# A helical minibinder against the Cro regulator

The surface this binder covered combined the target's N-terminal segment with neighbouring helices, forming a hydrophobic patch bordered by acidic side chains. The target was Cro, a DNA-binding transcriptional regulator from Burkholderiales.

Target sequence: MTIRKTEAIEMLGGSTREVAAALGVSYQAVDKWPDVLSDKVADRVLAAWTRRNVEGLPPPFAKSASQPQSGQEAVHG

Starting binder, 70 residues: SEEEDERISNILVALMRAGERVKRQIREAERAGAGSERLGELRAEKRSILQEHLQRLMEQDRVRREAAAA

Computed backbone of the complex, before any changes:
């Protein structure tokens, strides 16, 4: 799994500040990122992209206030 | 397993890239005044990509829950 820093910035708003806001970190932390992101950071970028782009998910604030869901509340029996 | 989790993560990244590409295609088509048929096809493709992304997220969550229960 390989996500570049420049890709992450482009996908999450086009600026370091917007990426930092999406991930809940300082822009200085984003500035320190290597050109190729670690798997841990890439996973966080993916999660942030998912929240922004996957229609039909509960609002991020409601998820934070209620309980975490990664796209399923199981009634599957 | 960690291997299955990593495999799903790679699929999710590919779906993210595909989603961004289709979003760009939709913006370009709207700007060019494309007809409803073309826009409908692109929007259906976007929905399909996002649905698969969500399905793969649910699969990854299941894999992680099973690993934690073991």
């Amino acid at each position: 799994m390989t996500i570049r820093k420049t890709e992450a910035i482009e996908m999450l708003g086009g600026s370091t500040r917007e990426v930092a806001a999406a991930l809940g970190v300082s822009y200085q932390a984003v500035d320190k990122w290597p050109d190729v992101l670690s798997d841990k950071v890439a996973d966080r970028v993916l999660a942030a992209w998912t929240r922004r782009n996957v229609e039909g998910l509960p609002p991020p604030f409601a998820k934070s206030a209620s309980q975490p869901q990664s796209g399923q509340e199981a009634v599957h029996g | 397993s960690e291997e299955e989790d990593e495999r799903i993560s790679n699929i999710l990244v590919a779906l993210m890239r595909a989603g961004e590409r289709v979003k760009r295609q939709i913006r370009e088509a709207e700007r060019a005044g494309a007809g409803s048929e073309r826009l409908g096809e692109l929007r259906a493709e976007k929905r399909s990509i996002l649905q698969e992304h969500l399905q793969r997220l649910m699969e990854q969550d299941r894999v992680r829950r099973e690993a934690a229960a073991a």

The binder's first helix ran from target Met1 across Ile3, Met11, Leu46 and Trp49, while its second lay over Trp49, Thr50 and Val54. All structures, and every gain, loss or tie in binding, were computed rather than measured. Each step tested a mutation in the working design, the best sequence up to that point.

## 1. Lys23→Thr

In the presence of Lys23→Thr, predicted binding was diminished. Lys23, on the first helix, had hydrogen-bonded to target Asn53. Threonine was probably too short to span that gap, although the variant could not be placed reliably. Lysine stayed.

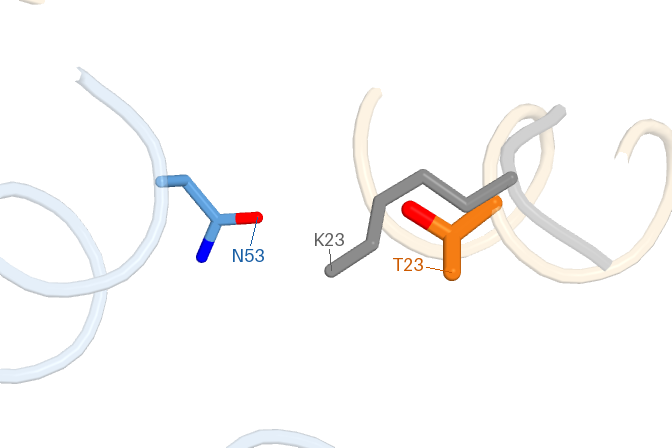
Lys23→Thr near target Asn53, with the old side chain gray, the new one orange and target residues blue. These views use one predicted model apiece and draw its polar contacts as dashes; the discussion ignores those that don't recur across predictions.

## 2. Arg17→Asn

With Arg17→Asn in place, the binder was predicted to fall far short of the working design. Arg17, on the first helix, had made a salt bridge with target Glu7 and a hydrogen bond to the backbone of target Thr2. Asparagine gave no dependable complex, plausibly for want of both charge and reach.

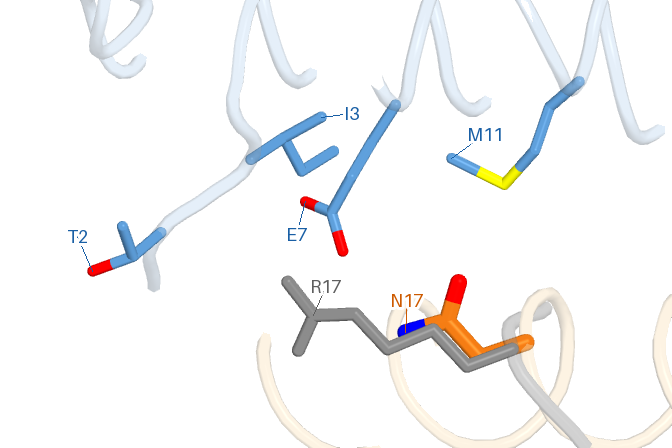
Arg17→Asn overlaid on the earlier pose, beside target Thr2 and Glu7.

## 3. Met16→Leu

When Met16→Leu was introduced, modelled binding weakened sharply. Met16 had reached from the first helix into the cluster of target Ile3, Met11, Leu46 and Trp49. Leucine is also hydrophobic, yet its docking was uncertain, suggesting that a shorter, branched side chain fitted poorly.

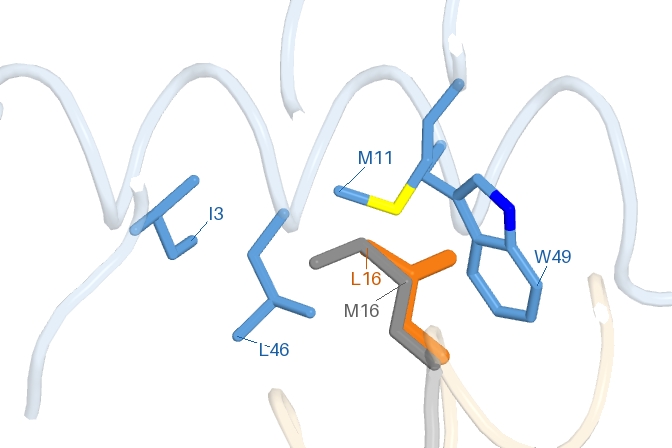
Met16→Leu on the earlier pose, among target Ile3, Met11, Leu46 and Trp49.

## 4. Arg17→Met

Where Arg17→Met was made, computed affinity dropped steeply. Methionine kept much of arginine's length but could neither pair with target Glu7 nor donate a hydrogen bond to Thr2. No clear binding mode emerged, so length alone seemed insufficient.

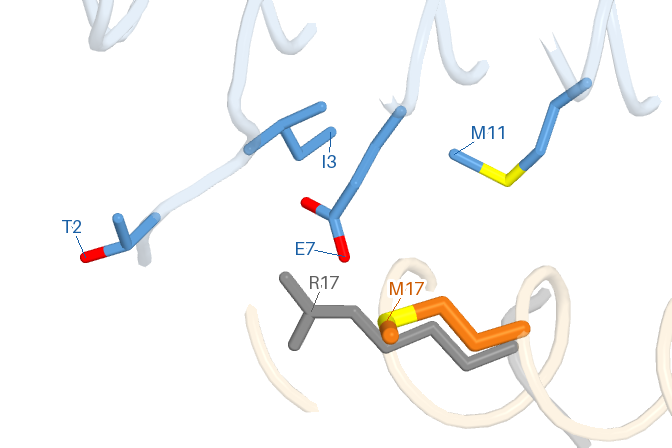
Arg17→Met on the earlier pose, near target Thr2 and Glu7.

## 5. Met16→Tyr

Predicted binding with Met16→Tyr worsened greatly. The variant's placement was unresolved, but a rigid ring with a hydroxyl may have crowded the space between target Ile3 and Trp49. Together with leucine, this pointed to a need for methionine's slim, flexible shape.

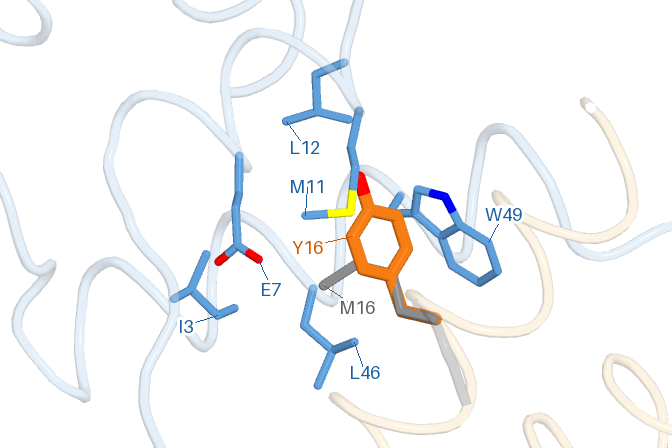
Met16→Tyr on the earlier pose, amid target Ile3, Met11, Leu46 and Trp49.

## 6. Met58→Ala

In the presence of Met58→Ala, modelled binding appeared unaffected. Neither side chain at this second-helix position touched the target consistently. Elsewhere, binder Val13 gained contact with target Leu46, and binder Arg47 with target Leu57, without evident benefit. The mutation was not carried forward.

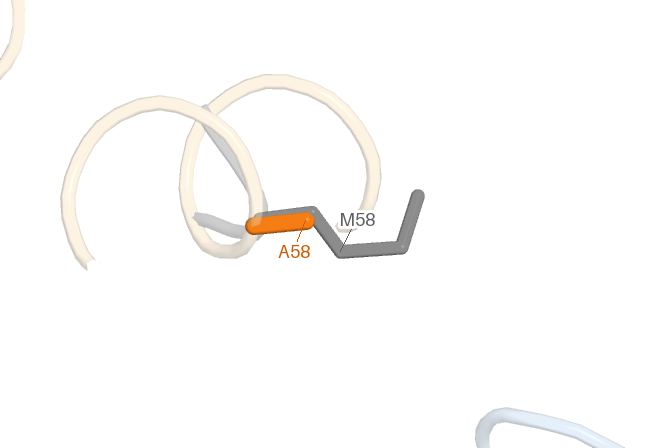
Met58→Ala with the old binder laid onto the new pose and no target residue close enough to draw.

## 7. Val13→Tyr

With Val13→Tyr in place, the binder was predicted to underperform the working design badly. Val13, on the first helix, had nestled against target Met1 and Ile3. Tyrosine left no trustworthy arrangement, perhaps because that spot suited only a compact hydrophobic group.

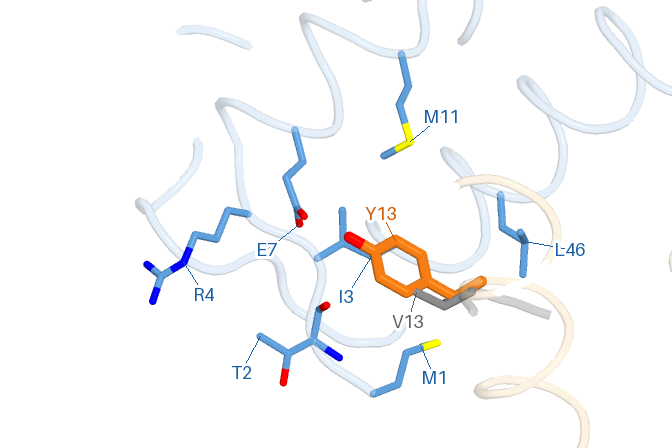
Val13→Tyr on the earlier pose, with target residues including Met1, Ile3 and Leu46.

## 8. Arg17→Gln

When Arg17→Gln entered the working design, computed binding was much weakened. Glutamine can donate hydrogen bonds, but it is shorter than arginine and offers target Glu7 no countercharge. The complex was poorly defined, and polarity alone apparently could not substitute.

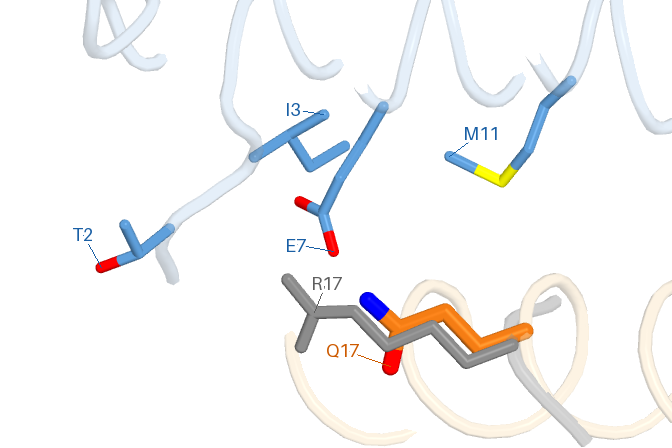
Arg17→Gln on the earlier pose, next to target Thr2 and Glu7.

## 9. Asn10→Phe

Where Asn10→Phe was made, predicted affinity fell. Asn10, on the first helix, had rested against target Met1, whereas phenylalanine found no lasting partner and was probably left exposed. A new contact between binder Arg47 and target Leu57 did not compensate, and asparagine remained.

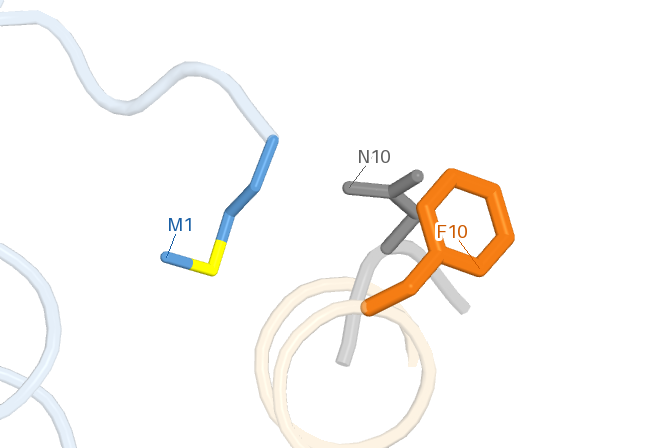
Asn10→Phe beside target Met1.

## 10. Arg17→Glu

Modelled binding with Arg17→Glu worsened severely. The mutation put a negative charge where arginine had paired with target Glu7. Repulsion was the likely consequence, though there was no reliable geometry to confirm it.

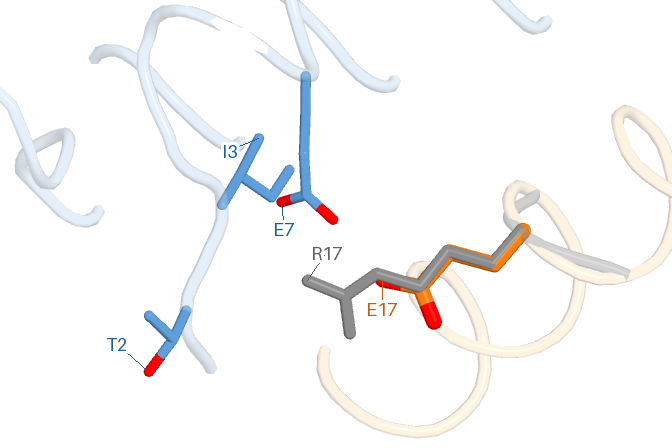
Arg17→Glu on the earlier pose, with target Thr2, Ile3 and Glu7.

## 11. Arg17→Tyr

In the presence of Arg17→Tyr, computed binding was greatly diminished. Tyrosine supplied bulk and a hydroxyl, but no convincing complex resulted. Like the earlier replacements it lacked the positive guanidinium group, which seemed necessary to engage target Glu7 and the Thr2 backbone together.

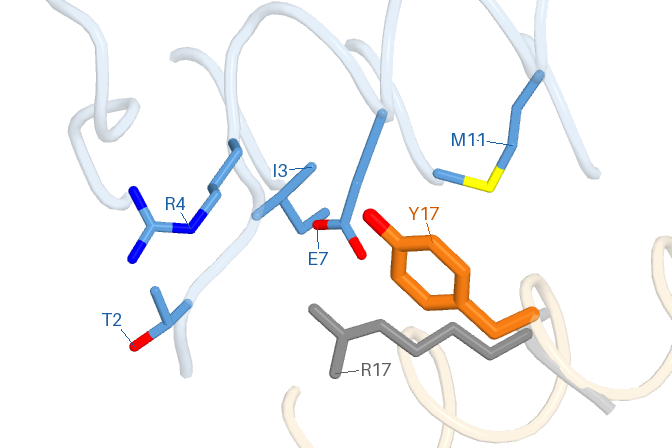
Arg17→Tyr on the earlier pose, near target Thr2, Arg4 and Glu7.

## 12. Met58→Leu

With Met58→Leu in place, the binder was predicted to trail the working design. Met58 had held no persistent contact, yet the leucine variant could not be positioned with confidence. Since alanine had been tolerated, the contacts did not explain this result.

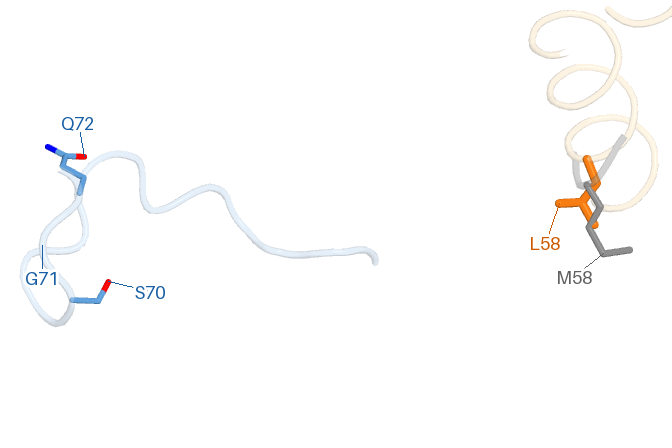
Met58→Leu with target Ser70, Gly71 and Gln72.

## 13. Val13→Lys

When Val13→Lys was introduced, modelled binding weakened drastically. A long, charged side chain replaced valine's close contact with target Met1 and Ile3, and the docking became uncertain. Those nonpolar neighbours presumably offered little to repay stripping water from lysine.

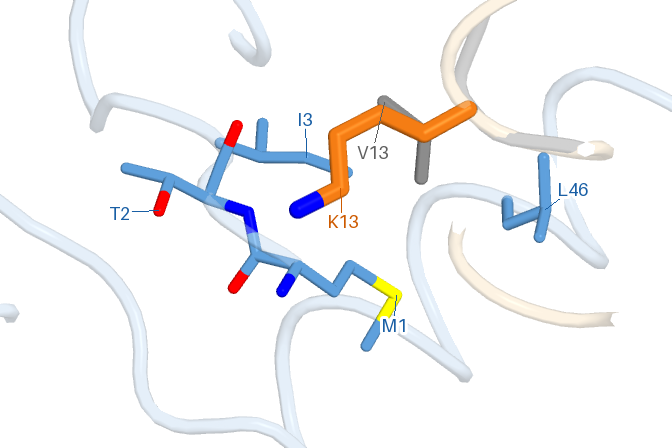
Val13→Lys on the earlier pose, beside target Met1, Ile3 and Leu46.

## 14. Val13→Asp

Where Val13→Asp was made, expected affinity plunged. Aspartate is close to valine in size, but it yielded no settled fit against target Met1 and Ile3. Alongside tyrosine and lysine, it suggested that the position needed to be both small and nonpolar.

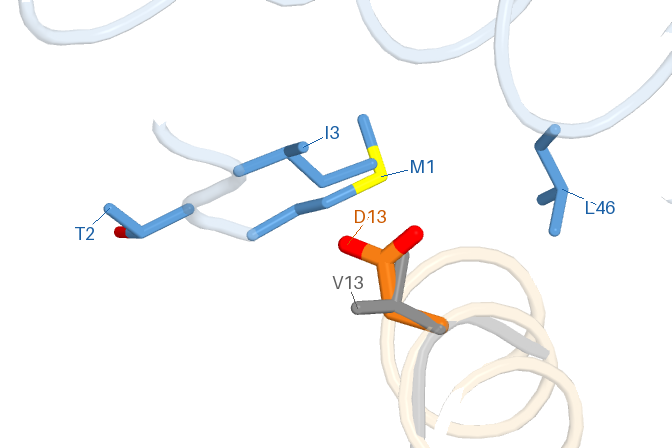
Val13→Asp on the earlier pose, near target Met1, Ile3 and Leu46.

## 15. Glu20→Ile

Computed binding with Glu20→Ile became far worse. Glu20, on the first helix, had lain against target Met11 and Trp49 while hydrogen-bonding to that tryptophan. Isoleucine, whose placement was doubtful, could not accept such a bond, and its branched shape may also have spoiled the packing.

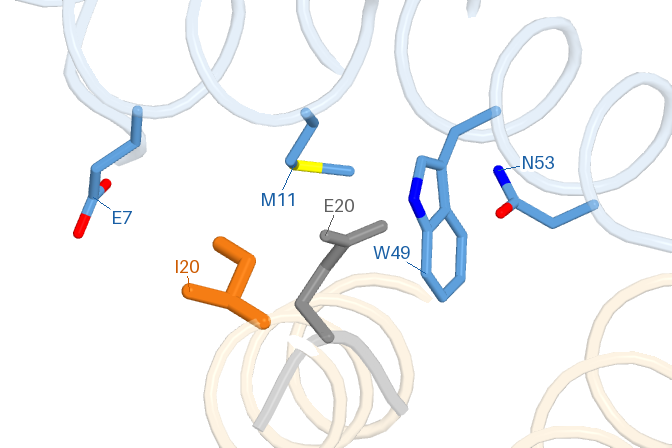
Glu20→Ile with target Glu7, Met11, Trp49 and Asn53.

## 16. Leu12→Ile

In the presence of Leu12→Ile, predicted binding was sharply diminished. Binder Leu12, on the first helix, had leaned on target Leu46, while its isomer gave no credible complex. Branching nearer the backbone may have disturbed that contact or the helix itself. The working design was still the starting sequence.

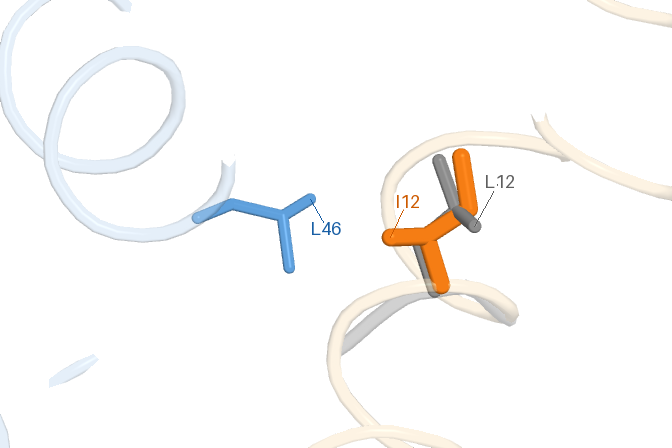
Leu12→Ile on the earlier pose, next to target Leu46.

## 17. His53→Phe

With His53→Phe in place, the binder was predicted to outbind the working design by a wide margin. His53, on the second helix, had touched target Trp49, Thr50 and Val54. Phenylalanine kept those partners and reached Leu46 as well. Its larger, nonpolar ring probably covered the patch better and avoided burying histidine's polar nitrogens. The gain came despite loss of the salt bridge between binder Arg24 and target Glu10, and the mutation was carried forward.

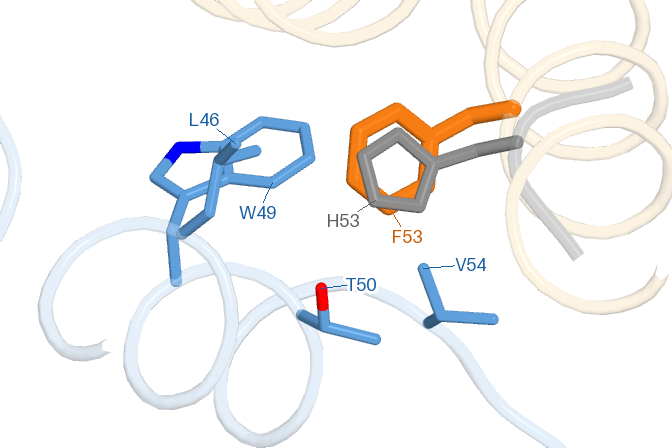
His53→Phe among target Leu46, Trp49, Thr50 and Val54.

## 18. Gln60→Arg

When Gln60→Arg was introduced into the working design, now carrying Phe53, modelled binding improved greatly. Gln60, farther along the second helix, had lacked a stable partner. Arginine formed a salt bridge with target Asp43, which binder Arg64 also engaged, so its added reach and positive charge likely suited this acidic edge. Binder Glu6 again lay near the like-charged target Asp39, as it had at the start. The mutation was kept.

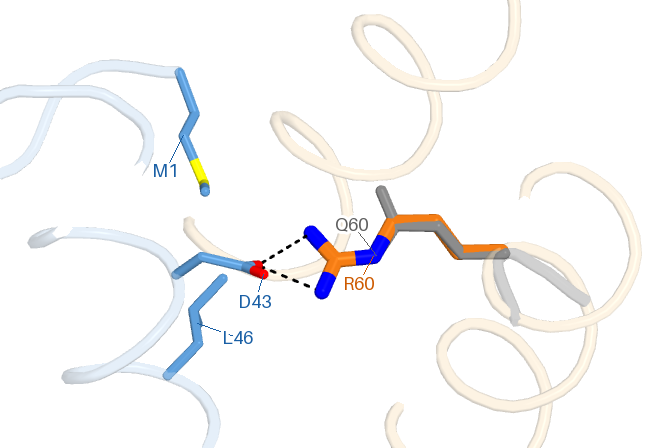
Gln60→Arg with target Met1, Asp43 and Leu46.

## What this target wanted from a binder

The best design combined His53→Phe and Gln60→Arg. It was predicted to bind far better than the start, through a confidently modelled interface.

Final sequence: SEEEDERISNILVALMRAGERVKRQIREAERAGAGSERLGELRAEKRSILQEFLQRLMERDRVRREAAAA

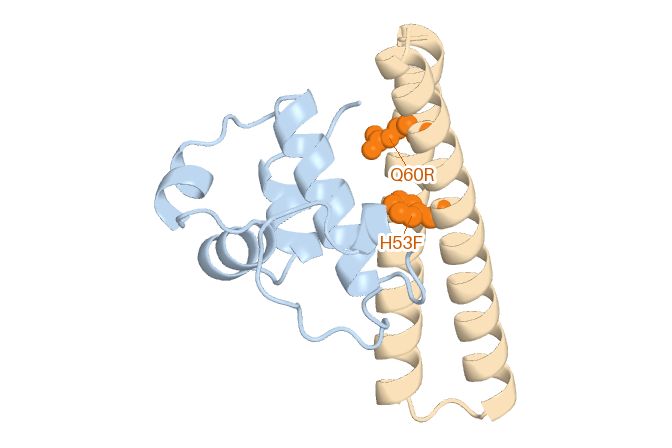
The whole final complex, with the target pale blue, the binder pale orange and side chains that differ from the start as orange spheres.

The predictions favored a closely fitted hydrophobic centre. That meant binder Leu12 against target Leu46, a compact Val13 against target Met1 and Ile3, and a flexible Met16 and aromatic Phe53 around target Leu46 and Trp49. Binder Leu50, Leu54 and Leu57 extended this surface but were never varied. Met58 touched target Phe61 in the final model, although alanine had earlier served about as well.

Around that centre, they favored long polar side chains with specific partners: binder Arg17 for target Glu7 and the Thr2 backbone, Glu20 for target Trp49, Lys23 for target Asn53, and Arg60, beside the untested Arg64, for target Asp43.

The changes to avoid, by these predictions, were bulk or charge at binder position 13, loss of arginine at 17, short branched residues at 20 and 23, and phenylalanine at 10. Even conservative swaps at 12, 16 and 58 lowered predicted binding, so matching hydrophobicity alone was not enough.